# Shaping a nanobody against DsrE

The target, sulfur reduction protein DsrE from Pseudomonadota: MSKLAVVLLSDMKESVKVEMAMRFALVAQQEKLLDDLRFYFFGPGVRVPGQILESGSELEKVLQQLLNSGMTTVACVYNARQMGEAEHLQKAEIEARAIGPELTRLVADGYQVMTF

The starting nanobody: QVQLVESGGGLVQPGGSLRLSCAASGFTISDARMGWYRQAPGKQRELVARFRSGGTPKYADSVKGRFTISGDNAKNTVYLQMNSLKPEDTAVYYCNALVFEDTEYSLIIEYWGQGTQVTVSS

The site centred on a target loop running from E93 to A98, with helical residues N68, V77, R81, A86 and Q90 nearby. The nanobody's CDR3 lay along that loop, pairing backbone to backbone with the target's A96 and A98, while CDR2 and the framework met the target's N68. Numbering is sequential along each chain, not by an antibody scheme.

Every structure and outcome here came from computation, and none was checked at the bench.

## Candidate 1

We begin with R50K in CDR2, plus F100P and I109Y in CDR3. The original residues hydrogen-bonded to the target's N68, rested on its Q90 and touched its R97, respectively. Predicted affinity fell sharply, and no reliable complex emerged. Proline may have distorted CDR3, but the three effects could not be separated.

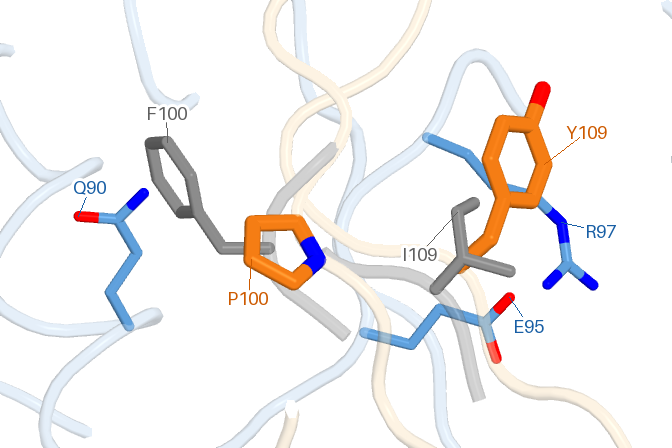
I109Y and F100P near target Q90, E95 and R97, with old side chains gray, new ones orange and target residues blue. The close-ups each come from a single predicted structure, whose polar contacts are dashed; some don't hold up in repeat predictions, and the text doesn't count them.

## Candidate 2

Next came I108S and I109G in CDR3. I108 lay against the target's Q90, I94 and E95, and I109 against its R97. The pair ranked far lower, with no dependable binding mode. Losing two adjacent branched side chains may have left the loop too floppy.

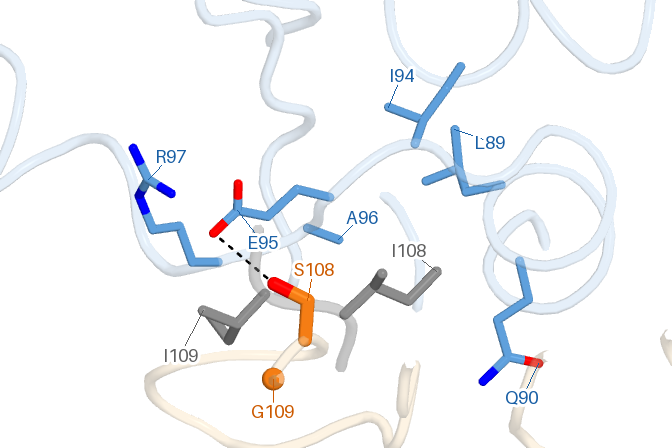
I108S and I109G beside target Q90, I94, E95 and R97.

## Candidate 3

Here I108S was made alone, at a residue that also paired its backbone with the target's A96. Predicted binding was improved, and this became the current lead. Serine kept the pairing and added hydrogen bonds to the backbone of target I94 and A96, while the binder's L107 gained contact with target V77 and R81. A small hydroxyl apparently suited this exposed backbone. The comparison also implicated I109G in the previous loss.

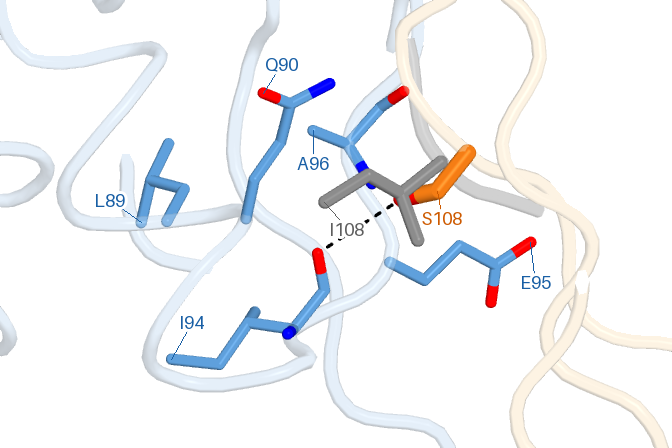
I108S beside target I94, E95 and A96.

## Candidate 4

R33H in CDR1 was combined with K58F in CDR2. R33 formed a salt bridge with the target's E93, whereas K58 only grazed its Q64 and N68. The predicted effect was strongly negative, leaving the pose uncertain. Histidine, shorter and mostly neutral, was probably a poor partner for glutamate, though it was not tried alone.

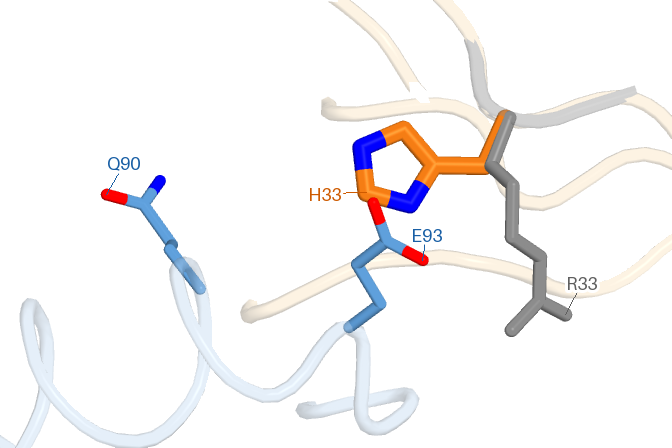
R33H, laid onto the earlier design's pose, near target Q90 and E93.

## Candidate 5

K58V came with Y105F and L107V in CDR3. K58 was peripheral, Y105 paired its backbone with the target's A98, and L107 nestled among target V77, R81, A86 and A96. This candidate ranked far lower and could not be placed with confidence. Valine may have been too short to fill leucine's place.

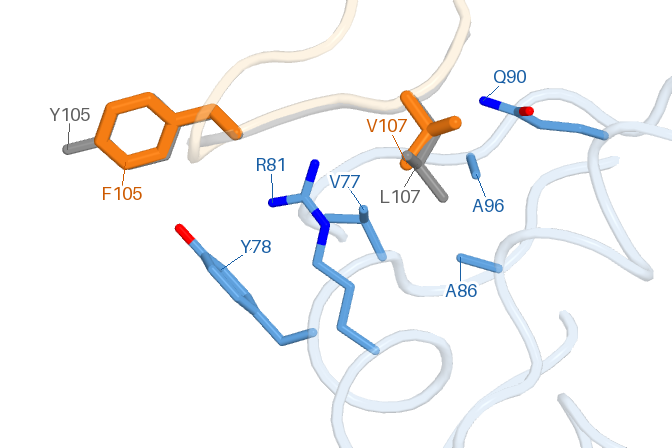
L107V and Y105F near target V77, Y78, R81, A86 and A96.

## Candidate 6

Y105T replaced the ring of the residue whose backbone bonded to the target's A98. Predicted binding was essentially unchanged, so the current lead stayed. The bond survived, although framework L47 lost contact with target N68. Position 105 seemed to work mainly through its backbone.

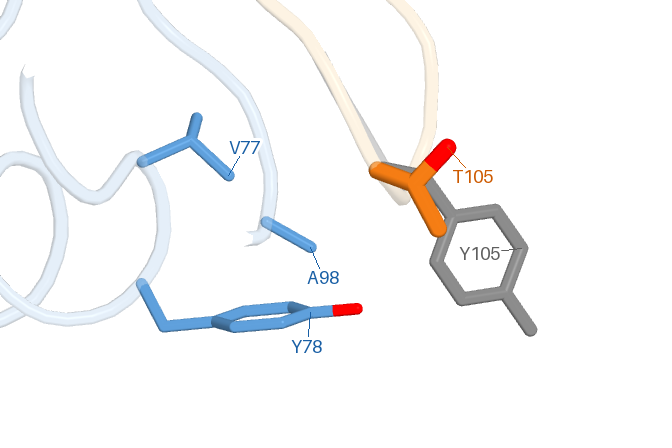
Y105T near target V77, Y78 and A98.

## Candidate 7

T103I altered a CDR3 residue whose backbone hydrogen-bonded to the target's R81. Predicted affinity dropped steeply, and no credible pose remained. Isoleucine has the same backbone, so that contact did not explain the loss. Perhaps threonine's hydroxyl helped shape the loop.

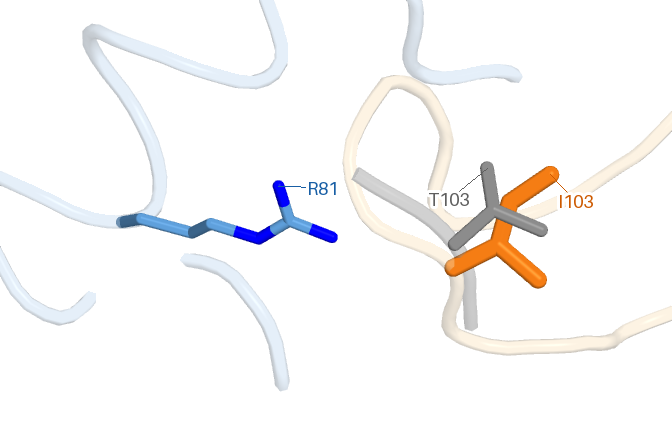
T103I beside target R81.

## Candidate 8

L98H, D102W and L107W all fell in CDR3. L98 leaned on the target's E93 and E95, D102 formed a salt bridge with its R81, and L107 sat in the pocket by its V77 and A86. The set was expected to reduce affinity greatly and gave no trustworthy complex. Crowding, lost charge pairing or a disturbed contact at 98 could each have contributed.

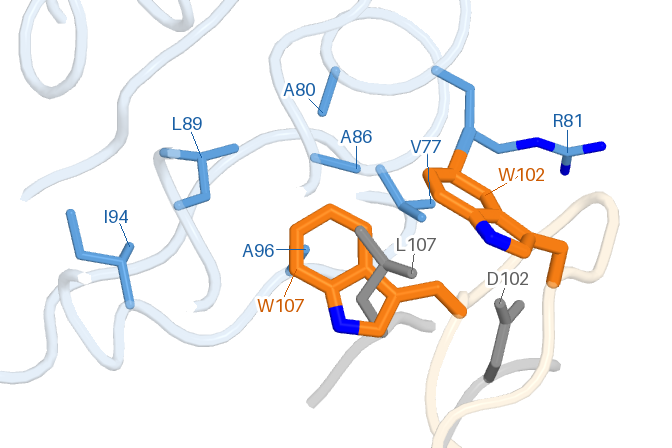
L107W and D102W near target V77, R81, A86 and A96.

## Candidate 9

Y105F, L107F and I109T changed the backbone partner of target A98, the pocket leucine, and a residue now only brushing target E95 and R97. The candidate ranked far lower, its pose unresolved. Since position 105 had tolerated threonine, a poorly fitting ring at 107 was a plausible but unproven cause.

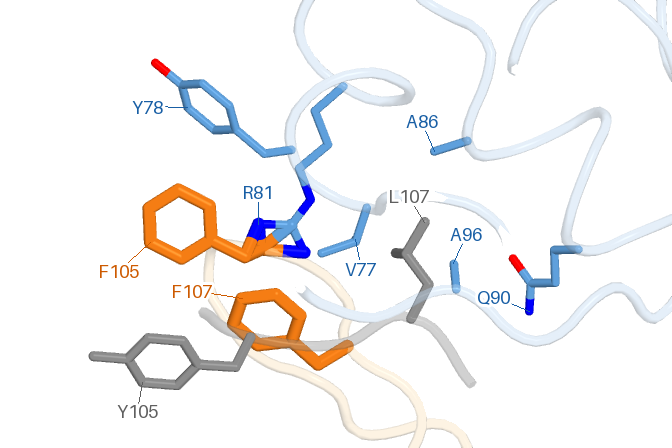
L107F and Y105F near target V77, Y78, R81, A86 and A96.

## Candidate 10

S106M lengthened a CDR3 residue that touched the target's R97 and bonded through its backbone to the target's R81. Predicted binding was greatly reduced, with no convincing placement. There may have been too little room for methionine.

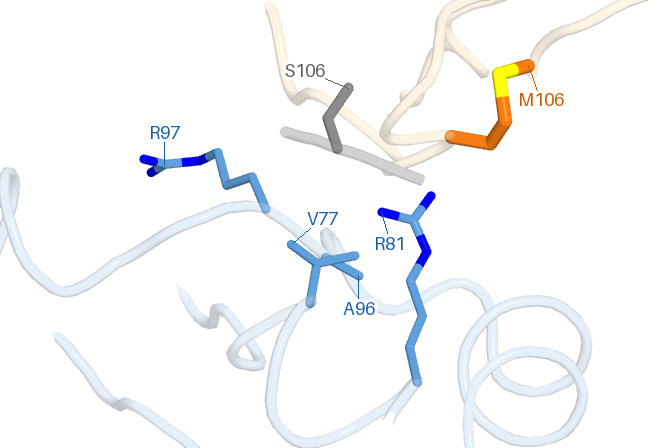
S106M, laid onto the earlier design's pose, near target V77, R81, A96 and R97.

## Candidate 11

R33V put a short hydrophobic residue in place of the arginine paired with the target's E93. Predicted affinity fell heavily, and the pose became unreliable. This single mutation, together with the histidine variant, suggested that arginine's reach and charge mattered here.

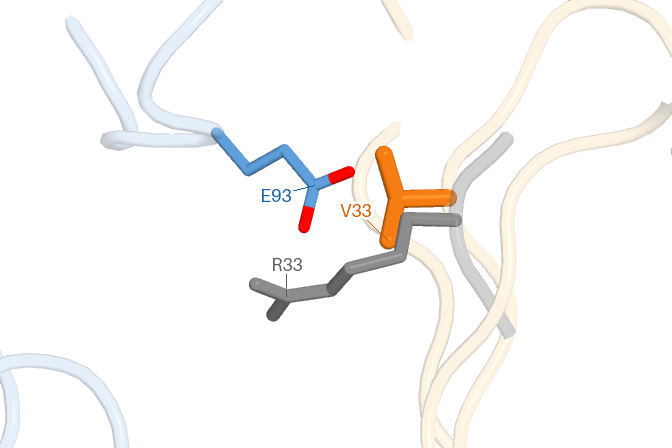
R33V near target E93.

## Candidate 12

L107G removed the side chain lying among the target's V77, R81, A86 and A96. The predicted effect was severely negative, and no firm binding mode was found. Glycine presumably emptied the pocket and loosened the neighbouring backbone pairing.

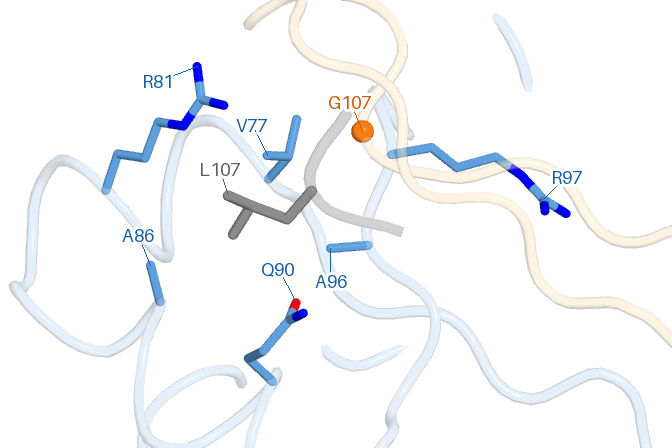
L107G facing target V77, R81, A86 and A96.

## Candidate 13

F100L, D102E and I109W were made together. F100 by now only skimmed the target's Q90 and E93, D102 paired with its R81, and I109 brushed its E95 and R97. The candidate ranked about level with the current lead and was not kept. W109 settled against target R97, but L100 made no lasting contact, E102 gave up the salt bridge, and L107 slipped off target R81. Gains and losses may have cancelled.

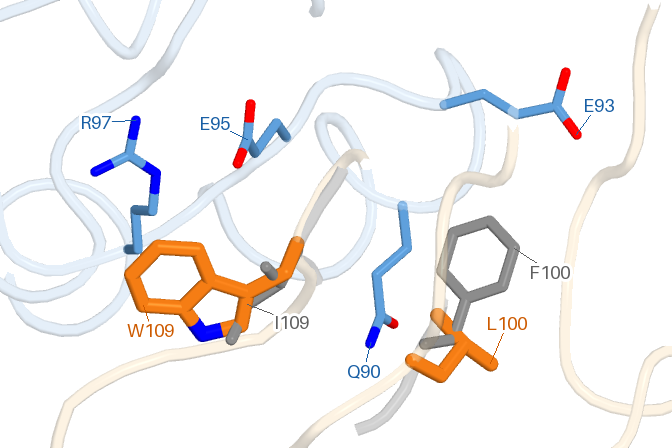
I109W and F100L near target Q90, E93, E95 and R97.

## Candidate 14

G55R and K58F in CDR2 accompanied F100W. G55 made no stable contact, K58 grazed the target's Q64 and N68, and F100 skimmed its Q90 and E93. Predicted affinity rose, and all three were carried forward. F58 now rested on target N68 and W100 on target Q90 and E93, while R55 found no steady partner. Framework Q44 also traded contact with target Q29 for a hydrogen bond to the backbone of target L34. Broad rings lying across polar side chains could explain the gain, though no mutation was isolated.

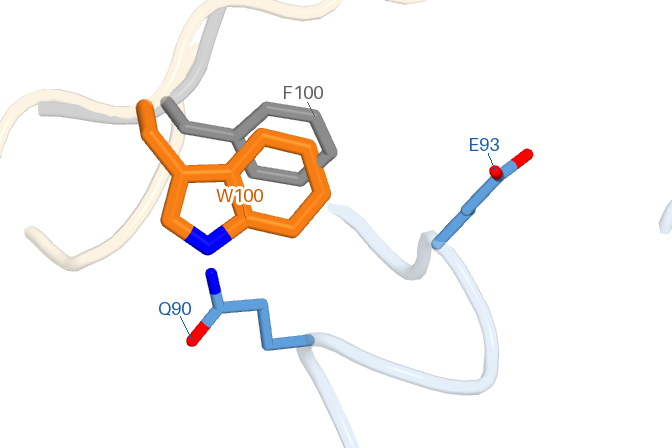
F100W beside target Q90 and E93.

## Candidate 15

S106G trimmed the serine next to the target's R81 and R97. It ranked far lower, without a reliable complex. With both methionine and glycine disfavoured, serine probably offered a useful balance of small size and backbone restraint.

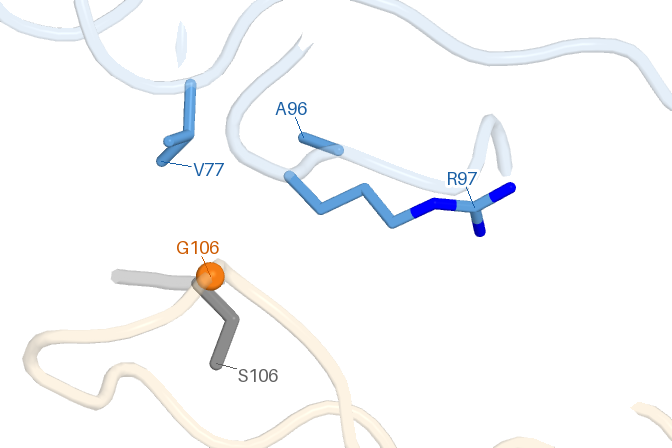
S106G near target V77, A96 and R97.

## Candidate 16

E110Q neutralized a CDR3 glutamate that lay against the target's E95, close to its like charge, and bonded to it through the backbone. The predicted effect was negligible, and the current lead stayed. Q110 kept the packing and the bond, while I109 lost contact with target R97. Removing the repulsion was apparently not enough.

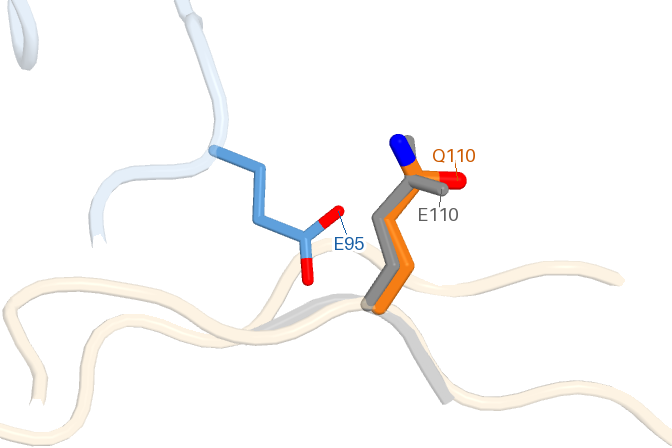
E110Q beside target E95.

## Candidate 17

R50K was paired with L107D. R50 hydrogen-bonded to the target's N68 and to the backbone of its L67, and L107 filled the pocket by its V77 and A86. Predicted binding was drastically reduced. K50 kept the N68 bond and formed a salt bridge with target E93, but D107 hardly reached the pocket and lost the pairing with target A96. D102 and T103 both let go of target R81. A carboxylate in a largely nonpolar pocket was the likelier cause.

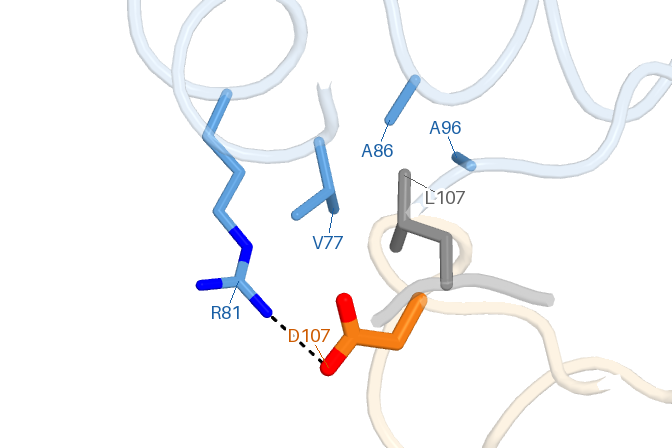
L107D near target V77, R81, A86 and A96.

## Candidate 18

R50K now came with I109R, changing the partners of the target's L67 and N68 and of its R97. The pair was expected to enhance affinity and became the current lead. K50 held on to target N68, and Y105 gained packing on target A98. Yet R109 sat near the like-charged target R97, and S106 lost its contacts with target R81 and R97. The contacts did not explain the gain, although it showed that lysine was acceptable at 50.

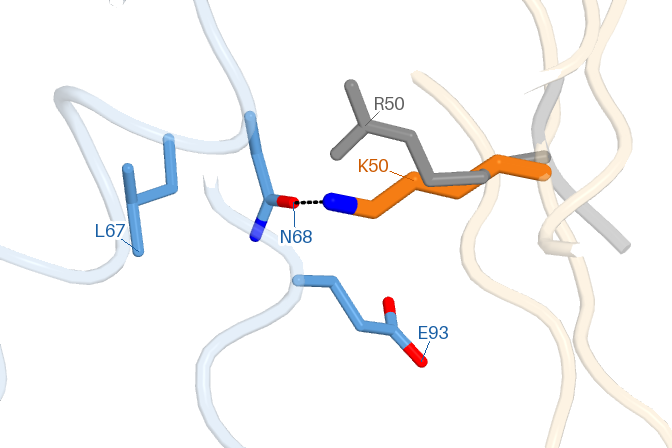
R50K near target L67, N68 and E93.

## Candidate 19

E110N placed a shorter, neutral residue where glutamate lay against the target's E95. It ranked higher and was kept. N110 preserved the backbone bond and packing, shed the repulsion, and added a side-chain hydrogen bond to that glutamate. Glutamine had made no such bond, so asparagine's length probably positioned the amide better, although the newly installed R109 may also have mattered.

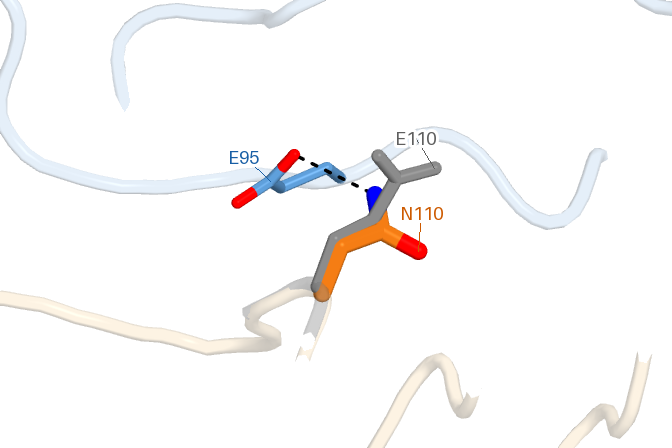
E110N beside target E95.

## What this target wants from a binder

The best design overall carried R50K, G55R, K58F, F100W, I108S, I109R and E110N. It ranked far higher than the start, with a confidently predicted interface.

Its sequence: QVQLVESGGGLVQPGGSLRLSCAASGFTISDARMGWYRQAPGKQRELVAKFRSGRTPFYADSVKGRFTISGDNAKNTVYLQMNSLKPEDTAVYYCNALVWEDTEYSLSRNYWGQGTQVTVSS

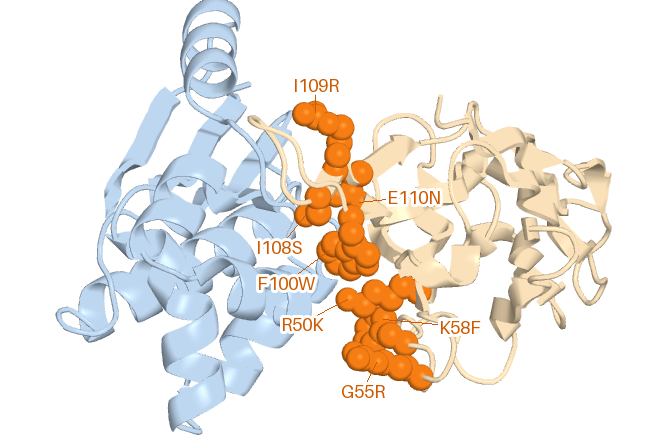
The final complex, with the target pale blue, the binder pale orange and side chains that differ from the start as orange spheres.

The predictions favor a CDR3 that pairs its backbone with the target's A96 and A98 and uses binder residues 102 to 104 to hold the target's R81. They favor leucine at 107 for the pocket by target V77 and A86, serine at 108 for the target's exposed backbone, and asparagine at 110 for its E95. They also favor keeping the binder's R33 near target E93, along with T103 and S106.

With less certainty, because these mutations came in groups, they support tryptophan at 100 over target Q90 and E93, and lysine at 50 with phenylalanine at 58 around target N68. Position 105 tolerated threonine, and 109 accepted large side chains.

The changes to avoid, on these predictions, are glycine at 106, 107 or 109, methionine at 106, isoleucine at 103, and shortening R33. Every candidate that replaced L107, whether with something smaller, aromatic or charged, ranked far lower.